The starting design is a nanobody modelled against a tail assembly chaperone protein from an unclassified Caudoviricetes phage.

Target: MIINGKEITAKPIDFNATIELNDLGGDIYSFGTKPLAALRAYLAYCEGVSAEEAGQEIEAHIIGGGGLSDLSTAFMKACDDSAFFKAMITKAKTAEKKQAKNA

Starting nanobody: QVQLQESGGGLVQSGGSLRLSCAASRNISSFLVMGWYRQAPGNQRELVASIFGNGLPSYVDSVKGRFTISRDIAENTVYLQMNSLNPEDTAVYYCKGLLYAGGYFYEYWGKGTQVTVSS

In silico complex, binder last:
Amino acid sequence: MIINGKEITAKPIDFNATIELNDLGGDIYSFGTKPLAALRAYLAYCEGVSAEEAGQEIEAHIIGGGGLSDLSTAFMKACDDSAFFKAMITKAKTAEKKQAKNA
Amino acid sequence: QVQLQESGGGLVQSGGSLRLSCAASRNISSFLVMGWYRQAPGNQRELVASIFGNGLPSYVDSVKGRFTISRDIAENTVYLQMNSLNPEDTAVYYCKGLLYAGGYFYEYWGKGTQVTVSS
């Protein structure tokens, strides 16, 4: 992804990433209500900088005519590709199959 | 139990418009994020646009300025307005919802709706 003219490699989200994201102010369990905090935390995580530094970069990016879609897309793809997220996801299909069989 | 159902696909000429709908069986604001994905023949399913639980939208570069994701909370429906369609937009379009509830993440997918753009 390109943020403020800088190419940034999106990092995968594993268990340790979830802890670091939370410390950076981005809670993966509630990011739907505070997506800007989650996006700032993800950028900080990818670069190894503070949340405040990442926020300044996001602001400069927006002032320069950029948007948040590239960062949002990178975050969403990291969630989609995460083996940790996949392991945490409970598949309703298995539960529904068991309920239908027992009924 | 969450169900997602897409509608609004079809055949359209290049330069045309379509609006896709994704009806959900629960409050769409309760999802962490909902999104539209597409899969063209021979390709992997790819993200197109997303909308966070608070209403913040995002788009991949190939659709920026042409597609708009929106929602109607009262109808529990997410929309994808697709303008200036070209043949490269031809794909099956899927609605996805990611939910955190009861200590678990849940991922829900619709069955998909075909969009075909002729030249």

Numbering runs sequentially along each chain, without an antibody scheme. All structures and effects here are model predictions, and real binding may differ.

The binder's CDR1 and CDR2 lie against the target loop from Tyr29 to Thr33, with CDR2 also reaching helical Pro35, Ser69 and Met76. CDR3 meets target Tyr29, Phe85, Met88 and Ile89. Binder Lys64 and Lys96 form salt bridges with target Asp70 and Asp80, respectively.

V33I+Y59T+Y100F is predicted to weaken binding. Binder Ile33 and Phe100 keep their predecessors' partners, but Thr59 in CDR2 lacks the backbone hydrogen bond Tyr59 made to target Ser69. Binder Phe52 also loses target Met76, so a looser CDR2 may be responsible.

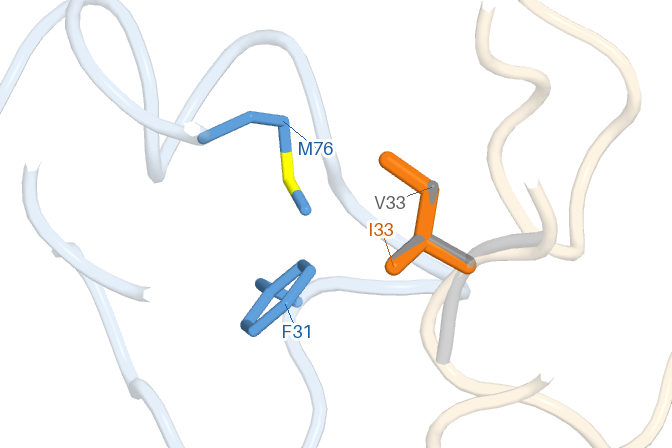
V33I beside target Phe31 and Met76, with the old side chain gray, the new one orange and target residues blue. Dashes in these pictures mark polar contacts in a single prediction; a bond that most other predictions lack is treated as absent in the text.

With L32I+L56V+Y59D, the modelled interaction gets much weaker, and no reliable pose emerges. The binder's leucines had rested on target Ser30, Phe31 and Pro35. Branching nearer the backbone may spoil that fit, while Asp59 could bring negative charge near target Asp70.

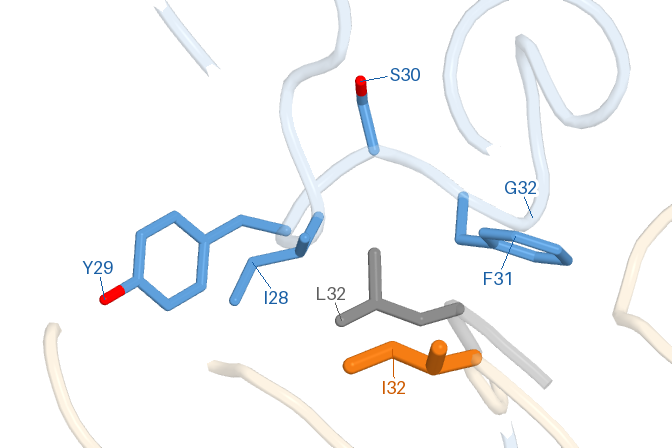
L32I with target residues Ile28 through Gly32.

S50T+F105R is computed to be strongly unfavorable, leaving the placement uncertain. Binder Ser50 only grazed target Met76, whereas Phe105 in CDR3 lay against target Tyr29, Phe85 and Met88. A charged arginine plausibly suits that hydrophobic patch poorly.

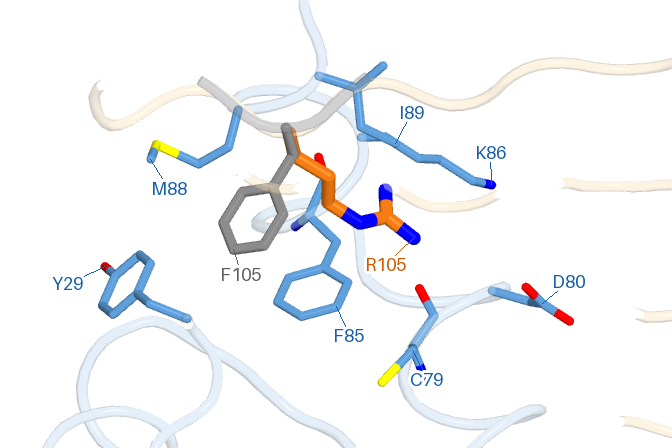
F105R overlaid on the earlier pose, near target Tyr29, Phe85, Met88 and Ile89.

G103T+Y108R is predicted to strengthen binding and becomes the running best. Neither CDR3 position had a steady contact before. Now binder Thr103 brushes target Met88 and Arg108 forms a salt bridge with target Glu96. That charge pair is the likelier contributor, though the swaps are not tested separately.

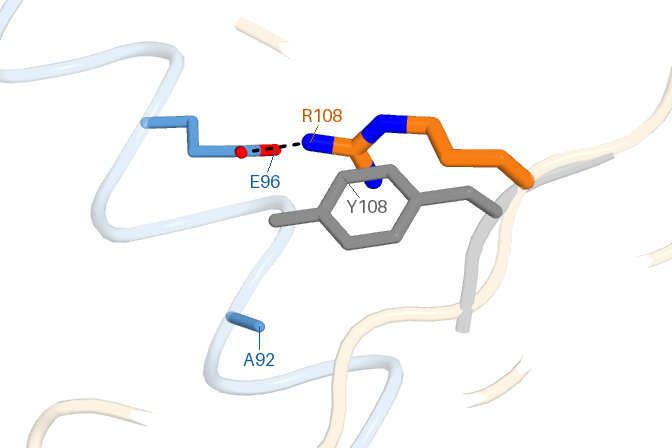
Y108R with target Ala92 and Glu96.

With F52W+N54S+Y100N, the modelled interaction gets stronger again, and these swaps join the running best. The larger ring of binder Trp52 keeps target Phe31, Pro35, Phe75 and Met76 while adding Gly32, Leu39 and Ser72, apparently filling the space between loop and helices more fully. Binder Ser54 adds a hydrogen bond to the backbone of target Gly32, and Asn100 adds one to that of target Tyr29. Any of the three could contribute.

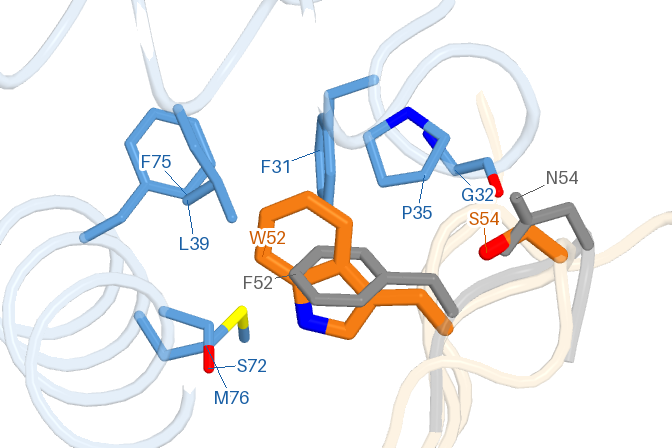
F52W and N54S among target Phe31, Gly32, Pro35, Leu39, Ser72, Phe75 and Met76.

G53M+S54A+Y104N is predicted to weaken binding sharply. Binder Met53 gains packing on target Gly32 and Thr33, but Ala54 has no hydroxyl to bond with Gly32. In CDR3, Tyr104 had covered target Met88, Lys91 and Ala92, whereas the small, polar Asn104 finds no lasting partner. These losses seem to outweigh the gain.

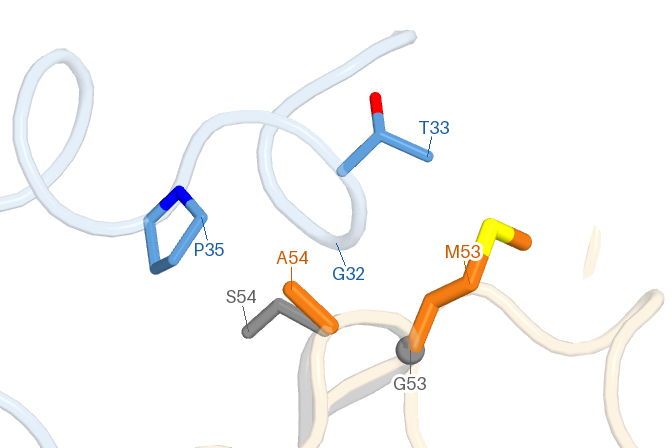
S54A and G53M beside target Gly32, Thr33 and Pro35.

G53V+S58K+Y104G+Y106K is computed to be highly unfavorable, with no dependable pose. The binder loses both the ring at 104 and Tyr106, which touched target Ala92 and Glu96. Larger side chains at 53 and 58 might also crowd target Gly32 and Ser72. The cause cannot be narrowed to one swap.

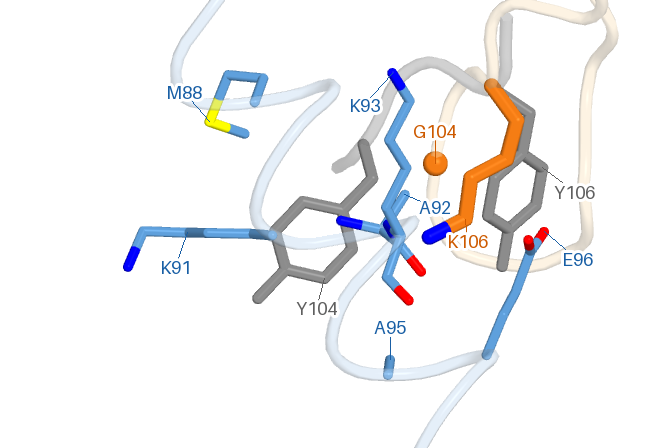
Y104G and Y106K superimposed on the earlier pose, along target residues from Met88 to Glu96.

For L32K+W52F, the modelled interaction gets weaker. Binder Lys32 in CDR1 gains a hydrogen bond to the backbone of target Tyr29, while Asn100 loses its own. Returning to Phe52 gives up target Gly32, Leu39 and Ser72, which supports a role for the larger ring without isolating it.

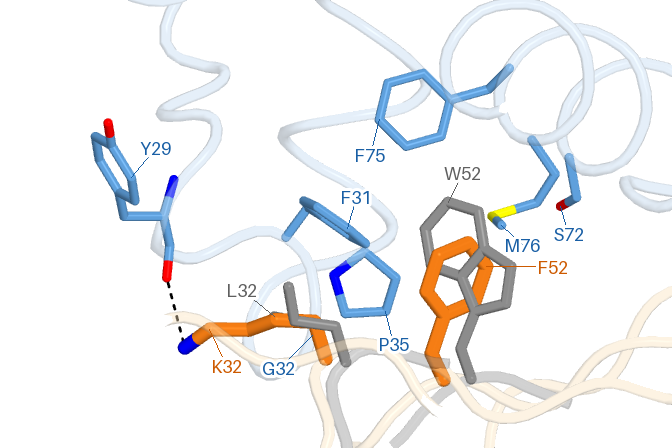
W52F and L32K near target Tyr29, Phe31, Gly32, Pro35, Phe75 and Met76.

G53A+Y104F leaves predicted binding about the same, so the running best stays. Binder Ala53 keeps the backbone hydrogen bond with target Gly32 and adds a little packing there. Phe104 still covers target Met88 and Lys91, though not Ala92, suggesting that the tyrosine hydroxyl is dispensable.

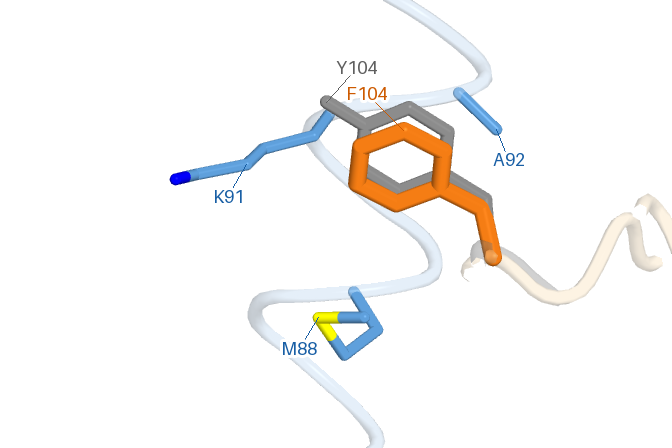
Y104F against target Met88, Lys91 and Ala92.

W52S+Y104I+F105Y+R108H is predicted to weaken binding greatly, and the model cannot place it with confidence. Serine cannot fill the space held by binder Trp52, and mostly neutral histidine is a poor substitute for arginine opposite target Glu96. Both rings at 104 and 105 are altered too, so several losses probably add up.

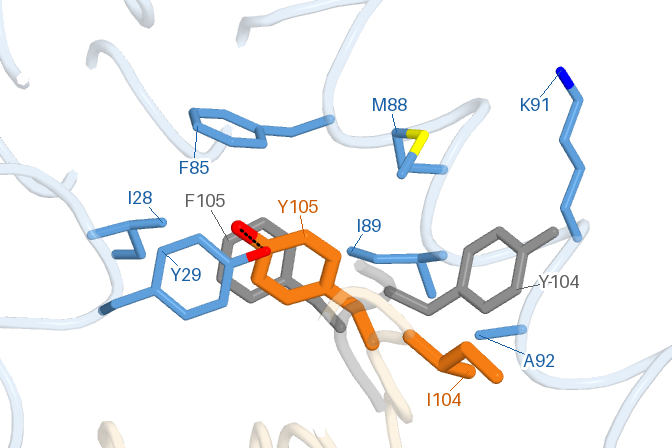
F105Y and Y104I near target Ile28, Tyr29, Phe85, Met88, Ile89, Lys91 and Ala92.

With Y104H+E107Y, the modelled interaction gets far weaker and the pose becomes uncertain. Histidine offers a smaller, more polar ring to target Met88 and Ala92. Binder Glu107 had lain against target Ile89, where tyrosine may be too bulky.

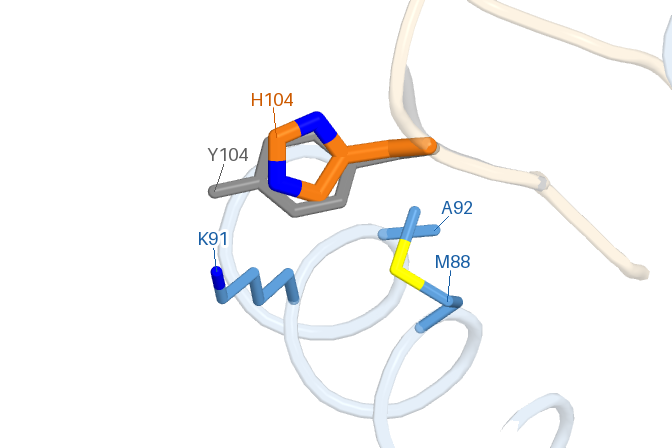
Y104H beside target Met88, Lys91 and Ala92.

S54K+S58N is computed to be very unfavorable, with no trustworthy pose. These CDR2 serines had hydrogen-bonded to target Gly32 and nestled against target Ser72, respectively. Their replacements may not fit so close to the target, although the starting design accommodated asparagine at 54.

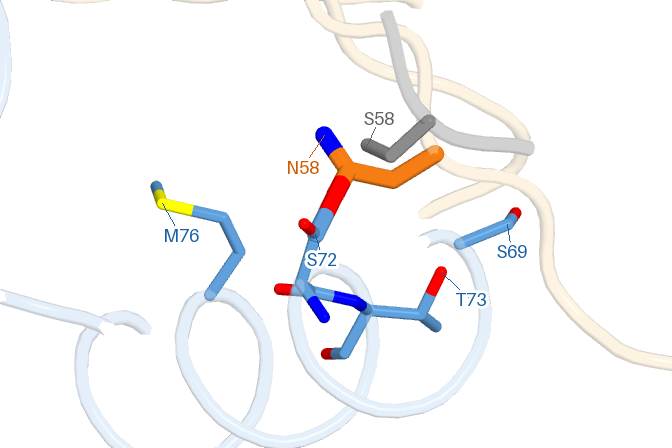
S58N with target Ser69, Ser72, Thr73 and Met76.

L32I+Y104Q+R108Y is predicted to weaken binding substantially. Binder Gln104 trades the ring's packing for a hydrogen bond to target Thr90, and Tyr108 touches target Ala92 in place of the Glu96 salt bridge. Binder Ile32 shifts from target Ser30 toward Gly32, and Gly53 loses its backbone bond there. The new contacts apparently do not make up for the old.

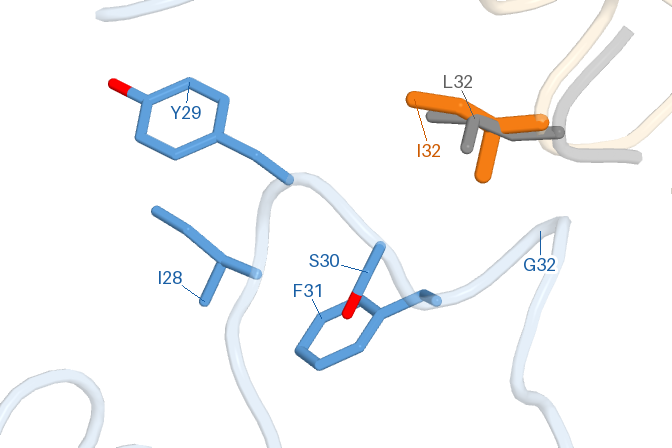
L32I beside the target loop from Ile28 to Gly32.

With L32W+S58Y, the modelled interaction gets much weaker, and no convincing pose is found. Both swaps put large rings where smaller binder side chains already touched the target, Leu32 at Ser30 and Phe31, and Ser58 at Ser72. Crowding is a plausible cause.

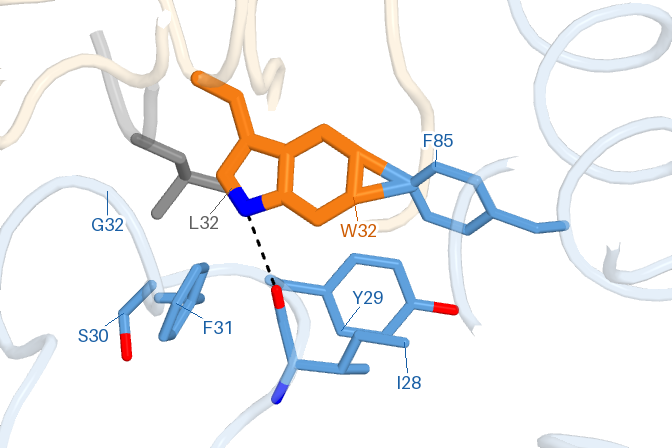
L32W near target Ile28 through Gly32 and Phe85.

K96R+F105Y+E107K is computed to be strongly unfavorable, and its placement is unreliable. Arginine keeps the charge of binder Lys96 but may meet target Asp80 at a poorer angle. Tyr105 brings a hydroxyl to the hydrophobic patch of target Ile28, Tyr29 and Phe85, while Lys107 reverses a charge beside a lysine-rich target helix.

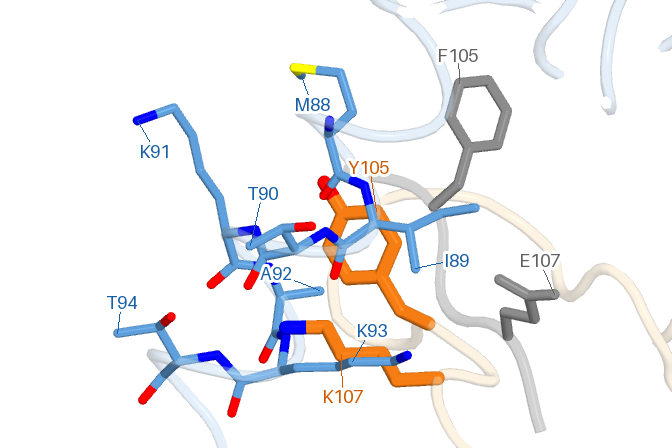
F105Y and E107K overlaid on the earlier pose, along target Met88 through Thr94.

G102K+Y106R+E107R+R108S is predicted to weaken binding severely, again without a credible pose. Binder Ser108 is too short and uncharged to preserve the salt bridge with target Glu96. The new positive charges in CDR3 may also be repelled by nearby target lysines.

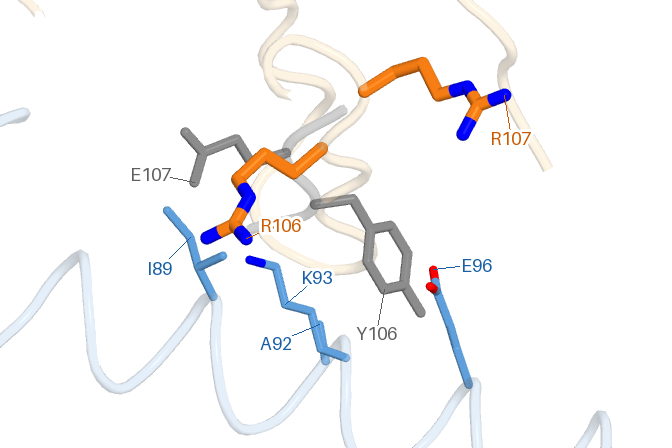
Y106R and E107R superimposed on the earlier pose, near target Ile89, Ala92, Lys93 and Glu96.

With G53A+P57T+Y104F+Y106G, the modelled interaction gets stronger, and this mutant becomes the running best. Binder Ala53 presses on target Gly32, and Phe104 covers target Met88, Lys91 and Ala92. Since G53A+Y104F alone was neutral, the gain seems to require P57T, Y106G or both. The contacts do not explain it: Thr57, like proline, only skims target Ser72, and Gly106 gives up the tyrosine's contacts. Added backbone freedom is one possibility.

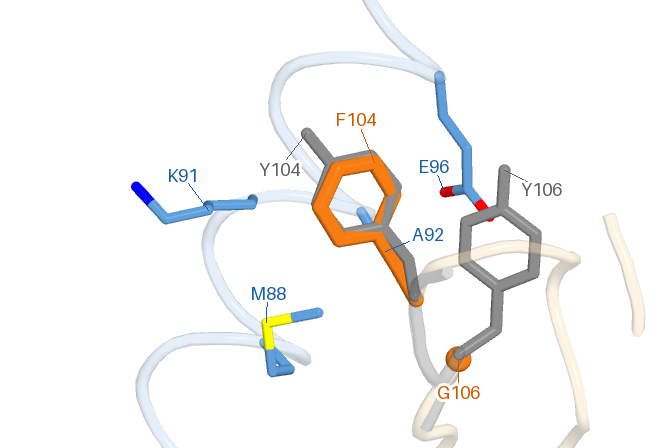
Y104F and Y106G with target Met88, Lys91, Ala92 and Glu96.

The best design overall carries F52W+G53A+N54S+P57T+Y100N+G103T+Y104F+Y106G+Y108R. It has a confidently modelled interface and is predicted to bind far more strongly than the start.

Final nanobody: QVQLQESGGGLVQSGGSLRLSCAASRNISSFLVMGWYRQAPGNQRELVASIWASGLTSYVDSVKGRFTISRDIAENTVYLQMNSLNPEDTAVYYCKGLLNAGTFFGERWGKGTQVTVSS

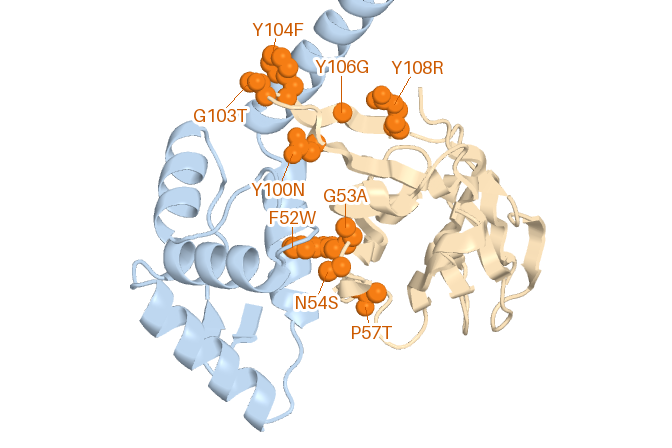
The whole final complex, with the target pale blue, the binder pale orange and side chains that differ from the start as orange spheres.

Against this target, the predictions favor a binder with large rings in specific places: Trp52 among target Phe31, Pro35, Leu39, Phe75 and Met76, Phe105 against target Ile28, Tyr29 and Phe85, and phenylalanine or tyrosine at 104 over target Met88 and Lys91. Along the target loop they favor Leu32 for packing and compact binder residues that hydrogen-bond to it, with glycine or alanine at 53, Ser54, Asn100 and Thr103. They also favor keeping binder Lys64, Lys96 and Arg108 opposite target Asp70, Asp80 and Glu96, respectively.

The predictions discourage enlarging binder Ser58, replacing Leu32 or Tyr59, losing the hydrophobic rings at 104 and 105, and adding positive charge across 102 to 107. Because every mutant combines swaps, these preferences are better supported as a pattern than one residue at a time.